# Mutating a nanobody against a DinB-like protein

The starting design is a 112-residue nanobody, modelled with its three CDR loops and part of its framework resting against a DinB-like domain-containing protein from Bacillales. All structures and binding outcomes here come from computation, not measurement.

Target sequence: MLTRPTVNEYPPFYKRYIDLVPEQDLFSFLEQQSKEVDERLRDLPEDKWGYRYAPNKWRLKEVVGHIIDTELIMHFRLFHISRGDHAPLSGFDQEDYIQASPYGAYDPNSLLDYHKNVRQTTLSTLKGLTDDDWLKQGCIDDQPISTRSLAFIIAGHTLHHLNMIKEKYL

Starting nanobody: EVQLVESGGGLVQAGGSLRLSCVASGIDIEEHDMAWYRQPPGNERDWVATIVGDETFYADSVKGRFTVSRDNAKNTLYLQMNSLEPEDTATYYCWDYNKQIWGQGTLVTVSS

A model of the two together, with the target as the first chain:
Amino acid sequence: MLTRPTVNEYPPFYKRYIDLVPEQDLFSFLEQQSKEVDERLRDLPEDKWGYRYAPNKWRLKEVVGHIIDTELIMHFRLFHISRGDHAPLSGFDQEDYIQASPYGAYDPNSLLDYHKNVRQTTLSTLKGLTDDDWLKQGCIDDQPISTRSLAFIIAGHTLHHLNMIKEKYL
Amino acid sequence: EVQLVESGGGLVQAGGSLRLSCVASGIDIEEHDMAWYRQPPGNERDWVATIVGDETFYADSVKGRFTVSRDNAKNTLYLQMNSLEPEDTATYYCWDYNKQIWGQGTLVTVSS
Repeated sequence: MLTRPTVNEYPPFYKRYIDLVPEQDLFSFLEQQSKEVDERLRDLPEDKWGYRYAPNKWRLKEVVGHIIDTELIMHFRLFHISRGDHAPLSGFDQEDYIQASPYGAYDPNSLLDYHKNVRQTTLSTLKGLTDDDWLKQGCIDDQPISTRSLAFIIAGHTLHHLNMIKEKYL
Repeated sequence: EVQLVESGGGLVQAGGSLRLSCVASGIDIEEHDMAWYRQPPGNERDWVATIVGDETFYADSVKGRFTVSRDNAKNTLYLQMNSLEPEDTATYYCWDYNKQIWGQGTLVTVSS
């Protein structure tokens, strides 16, 4: 049974993402969230995908790219820690990642398909974890983080950015 | 071009106080998640305090004695350290989570 991580299981940087995740089955939430990302964004006009709500802000396409980047990294961390590996894990500079990314060349449907594929890979990993695996702890930036914290961070980070897309881009 | 510069370290008697500053350039500190870490001589780096928006978080060893804050107009992160103990002796580092960069550090020595 997967339960919400306690505050001692993750660096404080992630609290606002974890806190956004509603009290419900996390697997069902993640599956529904994948559908929501697709349904909300797929029919948007092409010029909307290039929209920035302010001069120094990402295009909508880049925000979706950032969601993908973050899930790939959090999924890797989750996989790594679930195997009992205690090696410290590095962070990433989200601006540098988007700047170096190929996302500008993706058509919107391909980008949404990529997000869907990344989420399906995440779900496959999560389905294989035992109760003990969920409680394993690793280290990010010299602070402890549990496997289950990373699953909640994936859900909450995506939700955070979907809320921001609704507020600032749509 | 992003740079974090710590200052305010020095030698202080046990029970004393210091305020550390971390001046940021190339970023808007209001938009970033920031932290203080410390590295005691010959030891690994330890987390001290984090600020995310208006929320602050502290390691158990410093809770009640240290306060993290920031002044957005001066683009500066602060660490107020009270009731200092010899175990607080370390090089203190400012860290920007979003950019993944460290400052150069400022040495705090607490004598008994």

Numbering is sequential along each chain, not by an antibody scheme. The nanobody surrounds target Pro12 and Phe13 with largely hydrophobic side chains. Acids in CDR1 and CDR2 pair with target Lys15, Arg16 and Lys57, while CDR3 reaches the target loop from Gly91 to Asp93. Each step is compared with the baseline, the best design so far.

## Step 1: E31T

What happens when threonine replaces Glu31 in CDR1?

Result: Predicted affinity falls sharply. Glutamate forms a salt bridge with target Lys57, which neutral threonine cannot do. That loss may be responsible, though the mutant cannot be placed reliably.

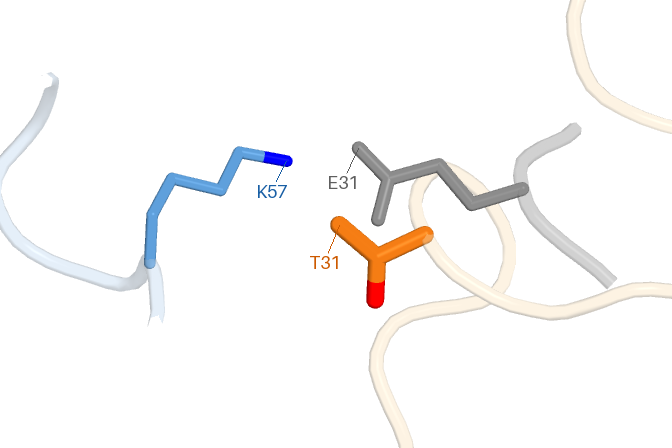
E31T beside target Lys57, with the old side chain gray, the new one orange and the target blue. These views use one predicted model apiece and draw its polar contacts as dashes; the text goes by what most predictions agree on, which may be fewer bonds.

## Step 2: G53D

What does aspartate do in place of Gly53 in CDR2?

Result: The mutant is predicted to bind more tightly and becomes the baseline. Glycine makes no lasting contact, whereas aspartate forms a salt bridge with target Arg16, the likely source of the gain.

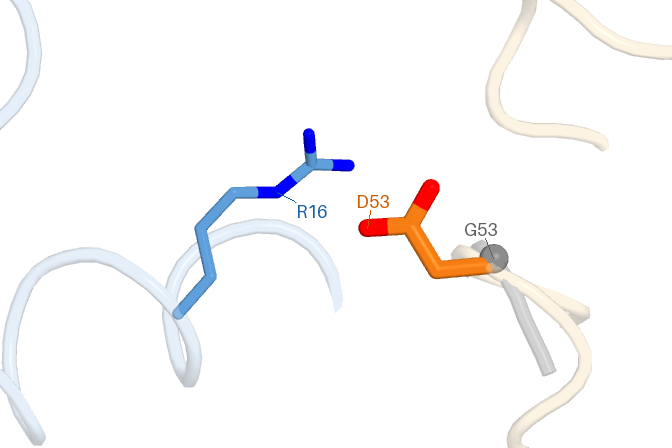
G53D beside target Arg16.

## Step 3: F57T and N98I

How does threonine at CDR2 position 57 fare with isoleucine at CDR3 position 98?

Result: The pair underperforms in silico. Thr57 keeps phenylalanine's contact with target Pro12 but loses Lys15. Ile98 packs against target Gln94, which asparagine only grazes, and binder Lys99 gains a salt bridge to target Glu95. Neither mutation can be blamed alone.

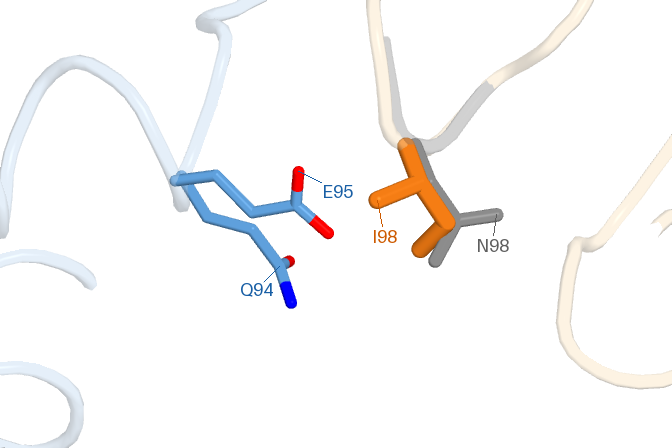
N98I with target Gln94 and Glu95.

## Step 4: D33K and A35V

What if CDR1 takes lysine at 33 and valine at 35?

Result: This is a far poorer predicted binder, with no dependable binding geometry. Asp33 touches target Phe13 and pairs with Arg16, while Ala35 only brushes Phe13. Lysine may repel the arginine, but valine could also contribute.

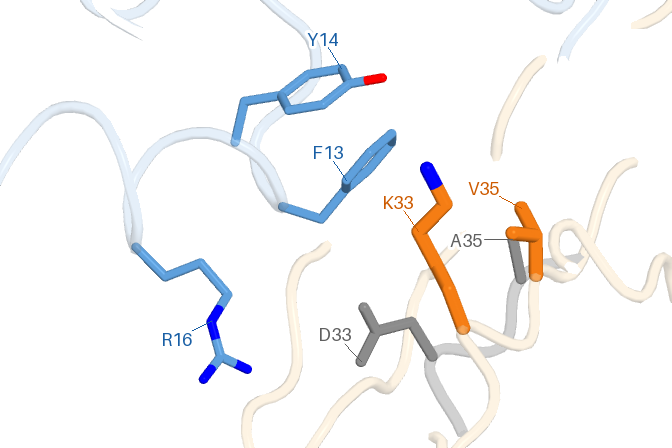
D33K and A35V with target Phe13, Tyr14 and Arg16.

## Step 5: F57P and Y97E

What follows from proline at CDR2 position 57 and glutamate at CDR3 position 97?

Result: Together they are predicted to destabilize the complex severely, and no convincing arrangement emerges. In the baseline, Phe57 covers target Pro12 and Lys15, and Tyr97 covers target Phe13 and Tyr14. Removing both rings probably strips away much of that packing.

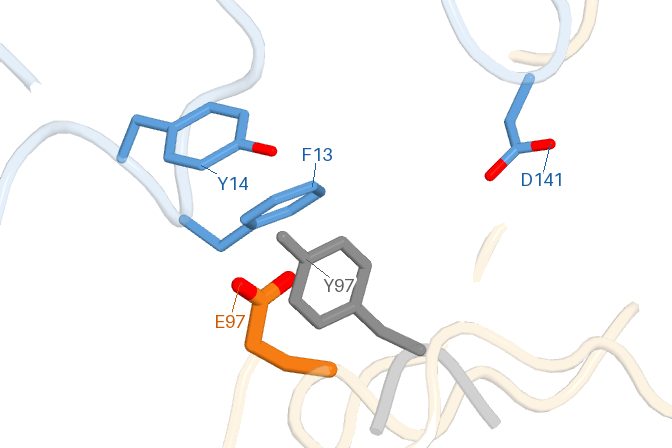
Y97E with target Phe13, Tyr14 and Asp141.

## Step 6: E31D and K99R

How do two charge-preserving swaps, in CDR1 and CDR3, compare?

Result: Predicted affinity rises, and both mutations carry forward. In the baseline, Glu31 now scarcely reaches target Lys57, whereas Asp31 forms a salt bridge with it. Arg99 keeps lysine's bridge to target Asp93, adds one to Asp96 and packs against Glu95. Binder Asn98 gains a backbone hydrogen bond with target Gln94, although binder Tyr37 and Gln100 each lose a hydrogen bond.

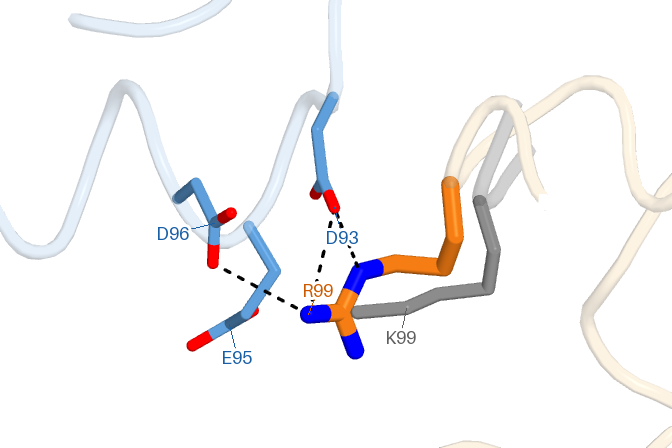
K99R with target Asp93, Glu95 and Asp96.

## Step 7: R99H

What does histidine do at CDR3 position 99?

Result: The mutant is predicted to bind more weakly. Histidine still touches target Asp93 and Glu95, but a hydrogen bond to Asp93 replaces arginine's salt bridges. A mostly neutral ring seems less suited to this acidic patch.

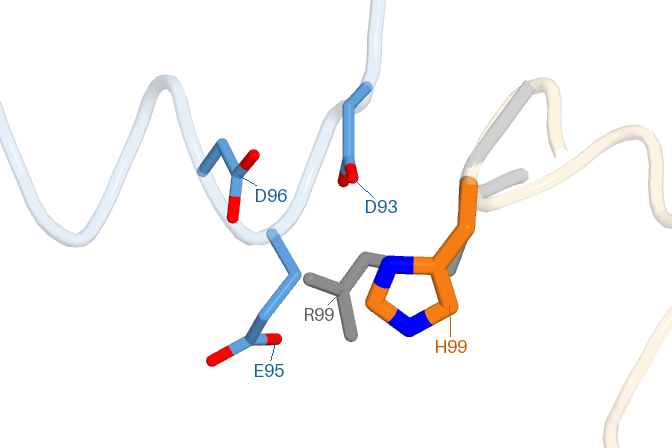
R99H with target Asp93, Glu95 and Asp96.

## Step 8: W95N

What if Trp95 in CDR3 becomes asparagine?

Result: The design underperforms badly in silico. Tryptophan lies against target Phe13 and Asp141, while asparagine, probably too small, holds no steady contact. Binder Tyr37 also loses its hydrogen bond to the target's Asp141 backbone.

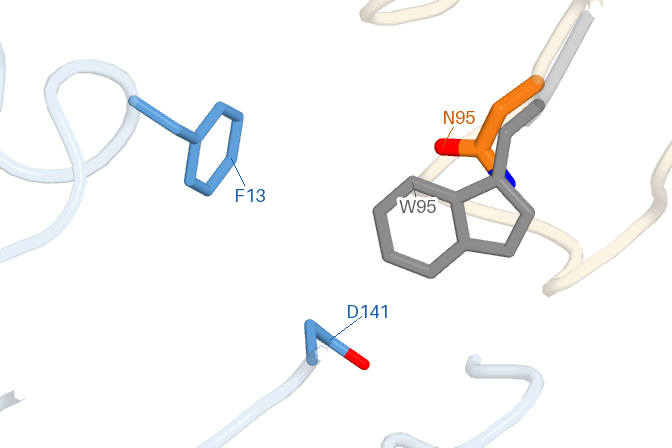
W95N with target Phe13 and Asp141.

## Step 9: R99K

How does lysine fare at position 99 with binder Asp31 in place?

Result: Predicted affinity falls. Lysine keeps the bridges to target Asp93 and Asp96 but loses the packing against Glu95, and binder Asn98 loses its backbone bond to target Gln94. This isolates a benefit of arginine, apparently from shape as well as charge.

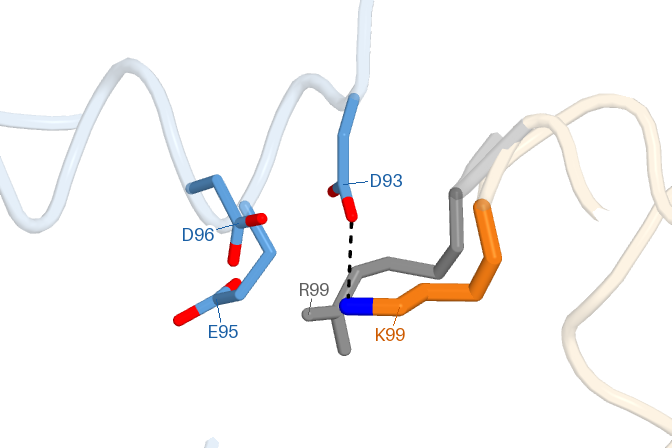
R99K with target Asp93, Glu95 and Asp96.

## Step 10: Y97V

What comes of putting valine in place of Tyr97 in CDR3?

Result: The mutation is predicted to destabilize the complex greatly, leaving the nanobody's placement uncertain. Tyrosine packs against target Phe13 and Tyr14 and hydrogen-bonds to the latter. Valine lacks the hydroxyl and presumably the reach to do the same.

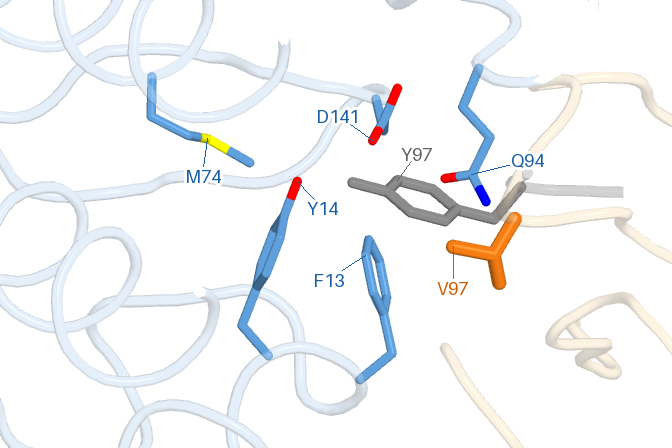
Y97V with target Phe13, Tyr14, Met74, Gln94 and Asp141.

## Step 11: Q100Y

How does tyrosine compare with Gln100 in CDR3?

Result: It makes a poorer predicted binder. Tyrosine retains contact with target Gly91 and Phe92, adding Ser90 and a hydrogen bond to the Gly91 backbone. Losses elsewhere may outweigh this: binder Ala35, Thr50 and Glu55 give up interactions with target Phe13, Pro12 and Lys15, respectively.

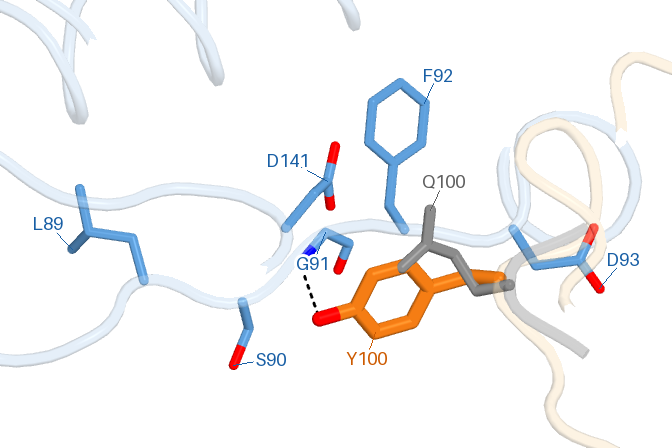
Q100Y with target Leu89 through Asp93, and Asp141.

## Step 12: D33Q and E55D

What happens with glutamine at CDR1 position 33 and aspartate at CDR2 position 55?

Result: Predicted affinity drops steeply. Gln33 still touches target Phe13 but lacks the charge to bridge to Arg16, and the shorter Asp55 loses the bridge to target Lys15. Other contacts with target Pro12, Phe13 and Asp141 also go. Each mutation's share is unknown.

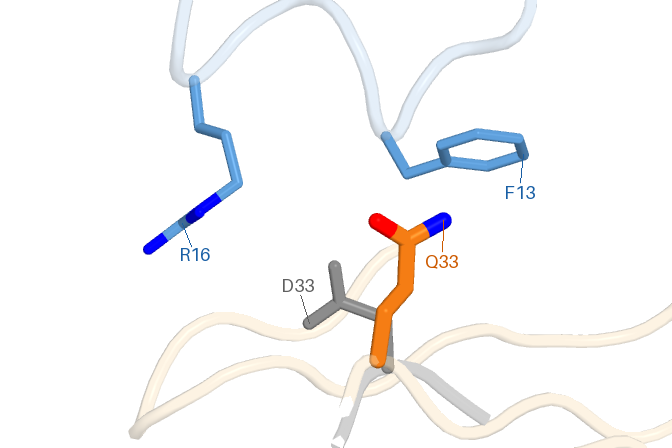
D33Q with target Phe13 and Arg16.

## Step 13: T50I

What if isoleucine replaces Thr50 in CDR2?

Result: The mutant outperforms the baseline in silico and replaces it. Both side chains touch target Pro12 and Phe13, so the contacts alone do not explain the gain. Isoleucine's greater hydrophobicity may suit these nonpolar rings.

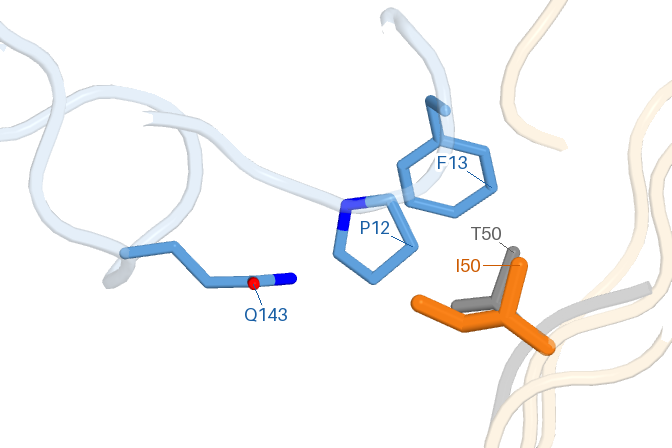
T50I with target Pro12, Phe13 and Gln143.

## Step 14: E55W

How does tryptophan fare in place of Glu55 in CDR2?

Result: Weaker binding is predicted. Tryptophan rests against target Lys15 and Arg16, but the salt bridge to Lys15 disappears, as does binder Val52's contact with Arg16. Charge pairing seems more useful here than bulk.

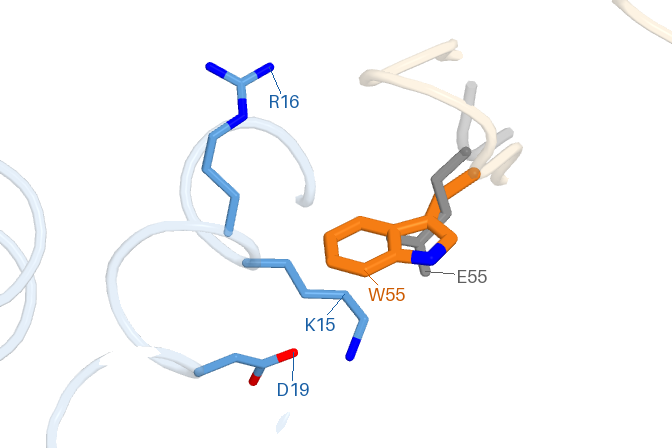
E55W with target Lys15, Arg16 and Asp19.

## Step 15: F57I

What does isoleucine do at CDR2 position 57?

Result: The design is predicted to bind far more weakly. Like threonine, isoleucine keeps target Pro12 but misses Lys15. Binder Glu55 loses its bridge to that lysine, and binder Asn98 a hydrogen bond to target Gln94. The phenylalanine ring may help position the lysine for pairing.

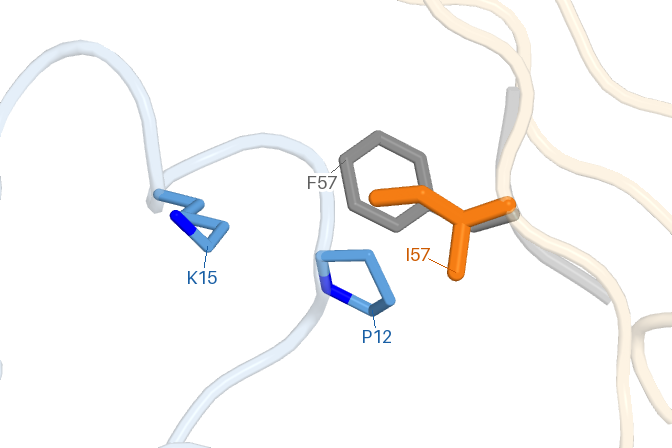
F57I with target Pro12 and Lys15.

## Step 16: D33W

What if Asp33 in CDR1 becomes tryptophan?

Result: This gives a much poorer predicted binder. Tryptophan spreads over target Phe13, Tyr14, Arg16 and Tyr17 but forfeits the Arg16 salt bridge, and binder Ala35, Ile50 and Glu55 lose contacts. Extra surface apparently cannot replace the small acid.

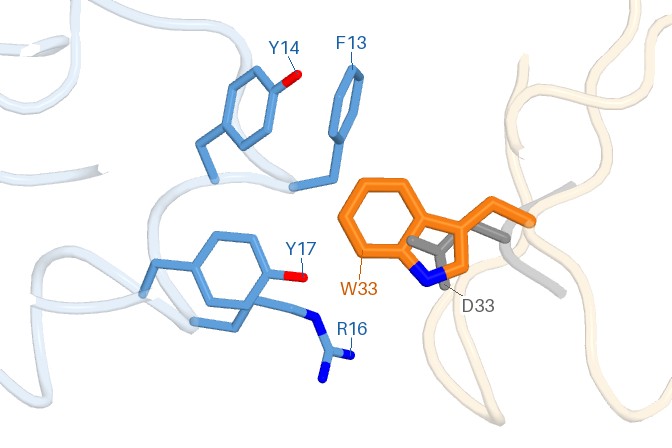
D33W with target Phe13, Tyr14, Arg16 and Tyr17.

## Step 17: Q100S

How does serine compare at CDR3 position 100?

Result: Predicted affinity is essentially unchanged, and the baseline keeps glutamine. Serine likewise touches target Gly91 and Phe92, though binder Asn98 loses a hydrogen bond to target Gln94. A long side chain seems unnecessary here.

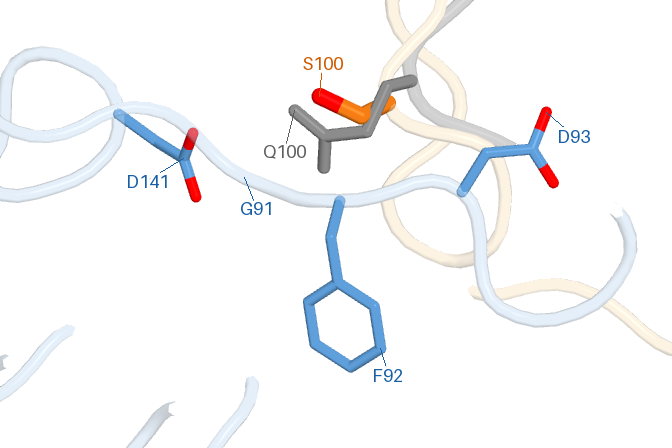
Q100S with target Gly91, Phe92, Asp93 and Asp141.

## Step 18: W95E

What happens when glutamate replaces Trp95 in CDR3?

Result: It is predicted to destabilize the complex strongly. Like asparagine, glutamate loses the packing against target Phe13 and Asp141, suggesting that the large ring is what matters. Binder Asp33, Ala35 and Ile50 also shed contacts, while binder Phe57 and Tyr97 gain new ones.

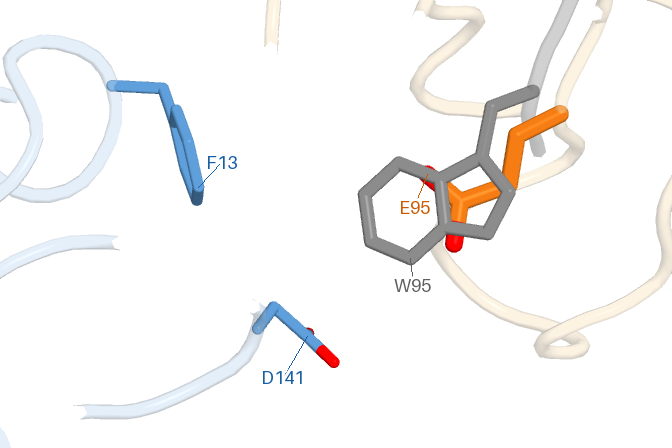
W95E with target Phe13 and Asp141.

## The final design: E31D, T50I, G53D and K99R

The best design overall is the baseline set in step 13. It is a far better predicted binder than the start, with a confidently modelled interface.

Final nanobody: EVQLVESGGGLVQAGGSLRLSCVASGIDIEDHDMAWYRQPPGNERDWVAIIVDDETFYADSVKGRFTVSRDNAKNTLYLQMNSLEPEDTATYYCWDYNRQIWGQGTLVTVSS

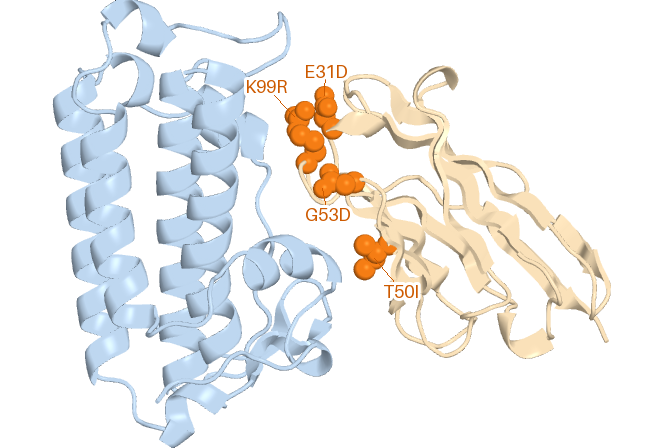
The final complex, with the target pale blue, the nanobody pale orange and side chains that differ from the start as orange spheres.

## What does this target want from a binder?

The predictions favor a hydrophobic core around target Pro12, Phe13 and Tyr14. Binder Phe57, Trp95 and Tyr97 supply aromatic rings, and isoleucine is preferred to threonine at 50. Binder Trp47 and Val52 also pack here but are untested.

Around that core they favor complementary charges: binder Asp33 and Asp53 for target Arg16, binder Glu55 for target Lys15, and binder Asp31 for target Lys57. Opposite target Asp93 and Asp96, arginine at 99 does better than lysine or histidine.

They disfavor replacing the core aromatics with smaller side chains or removing the acids at 31, 33 and 55. Position 100 accepts glutamine or serine, but the large rings tried at 33, 55 and 100 lower predicted affinity even as they touch more of the target.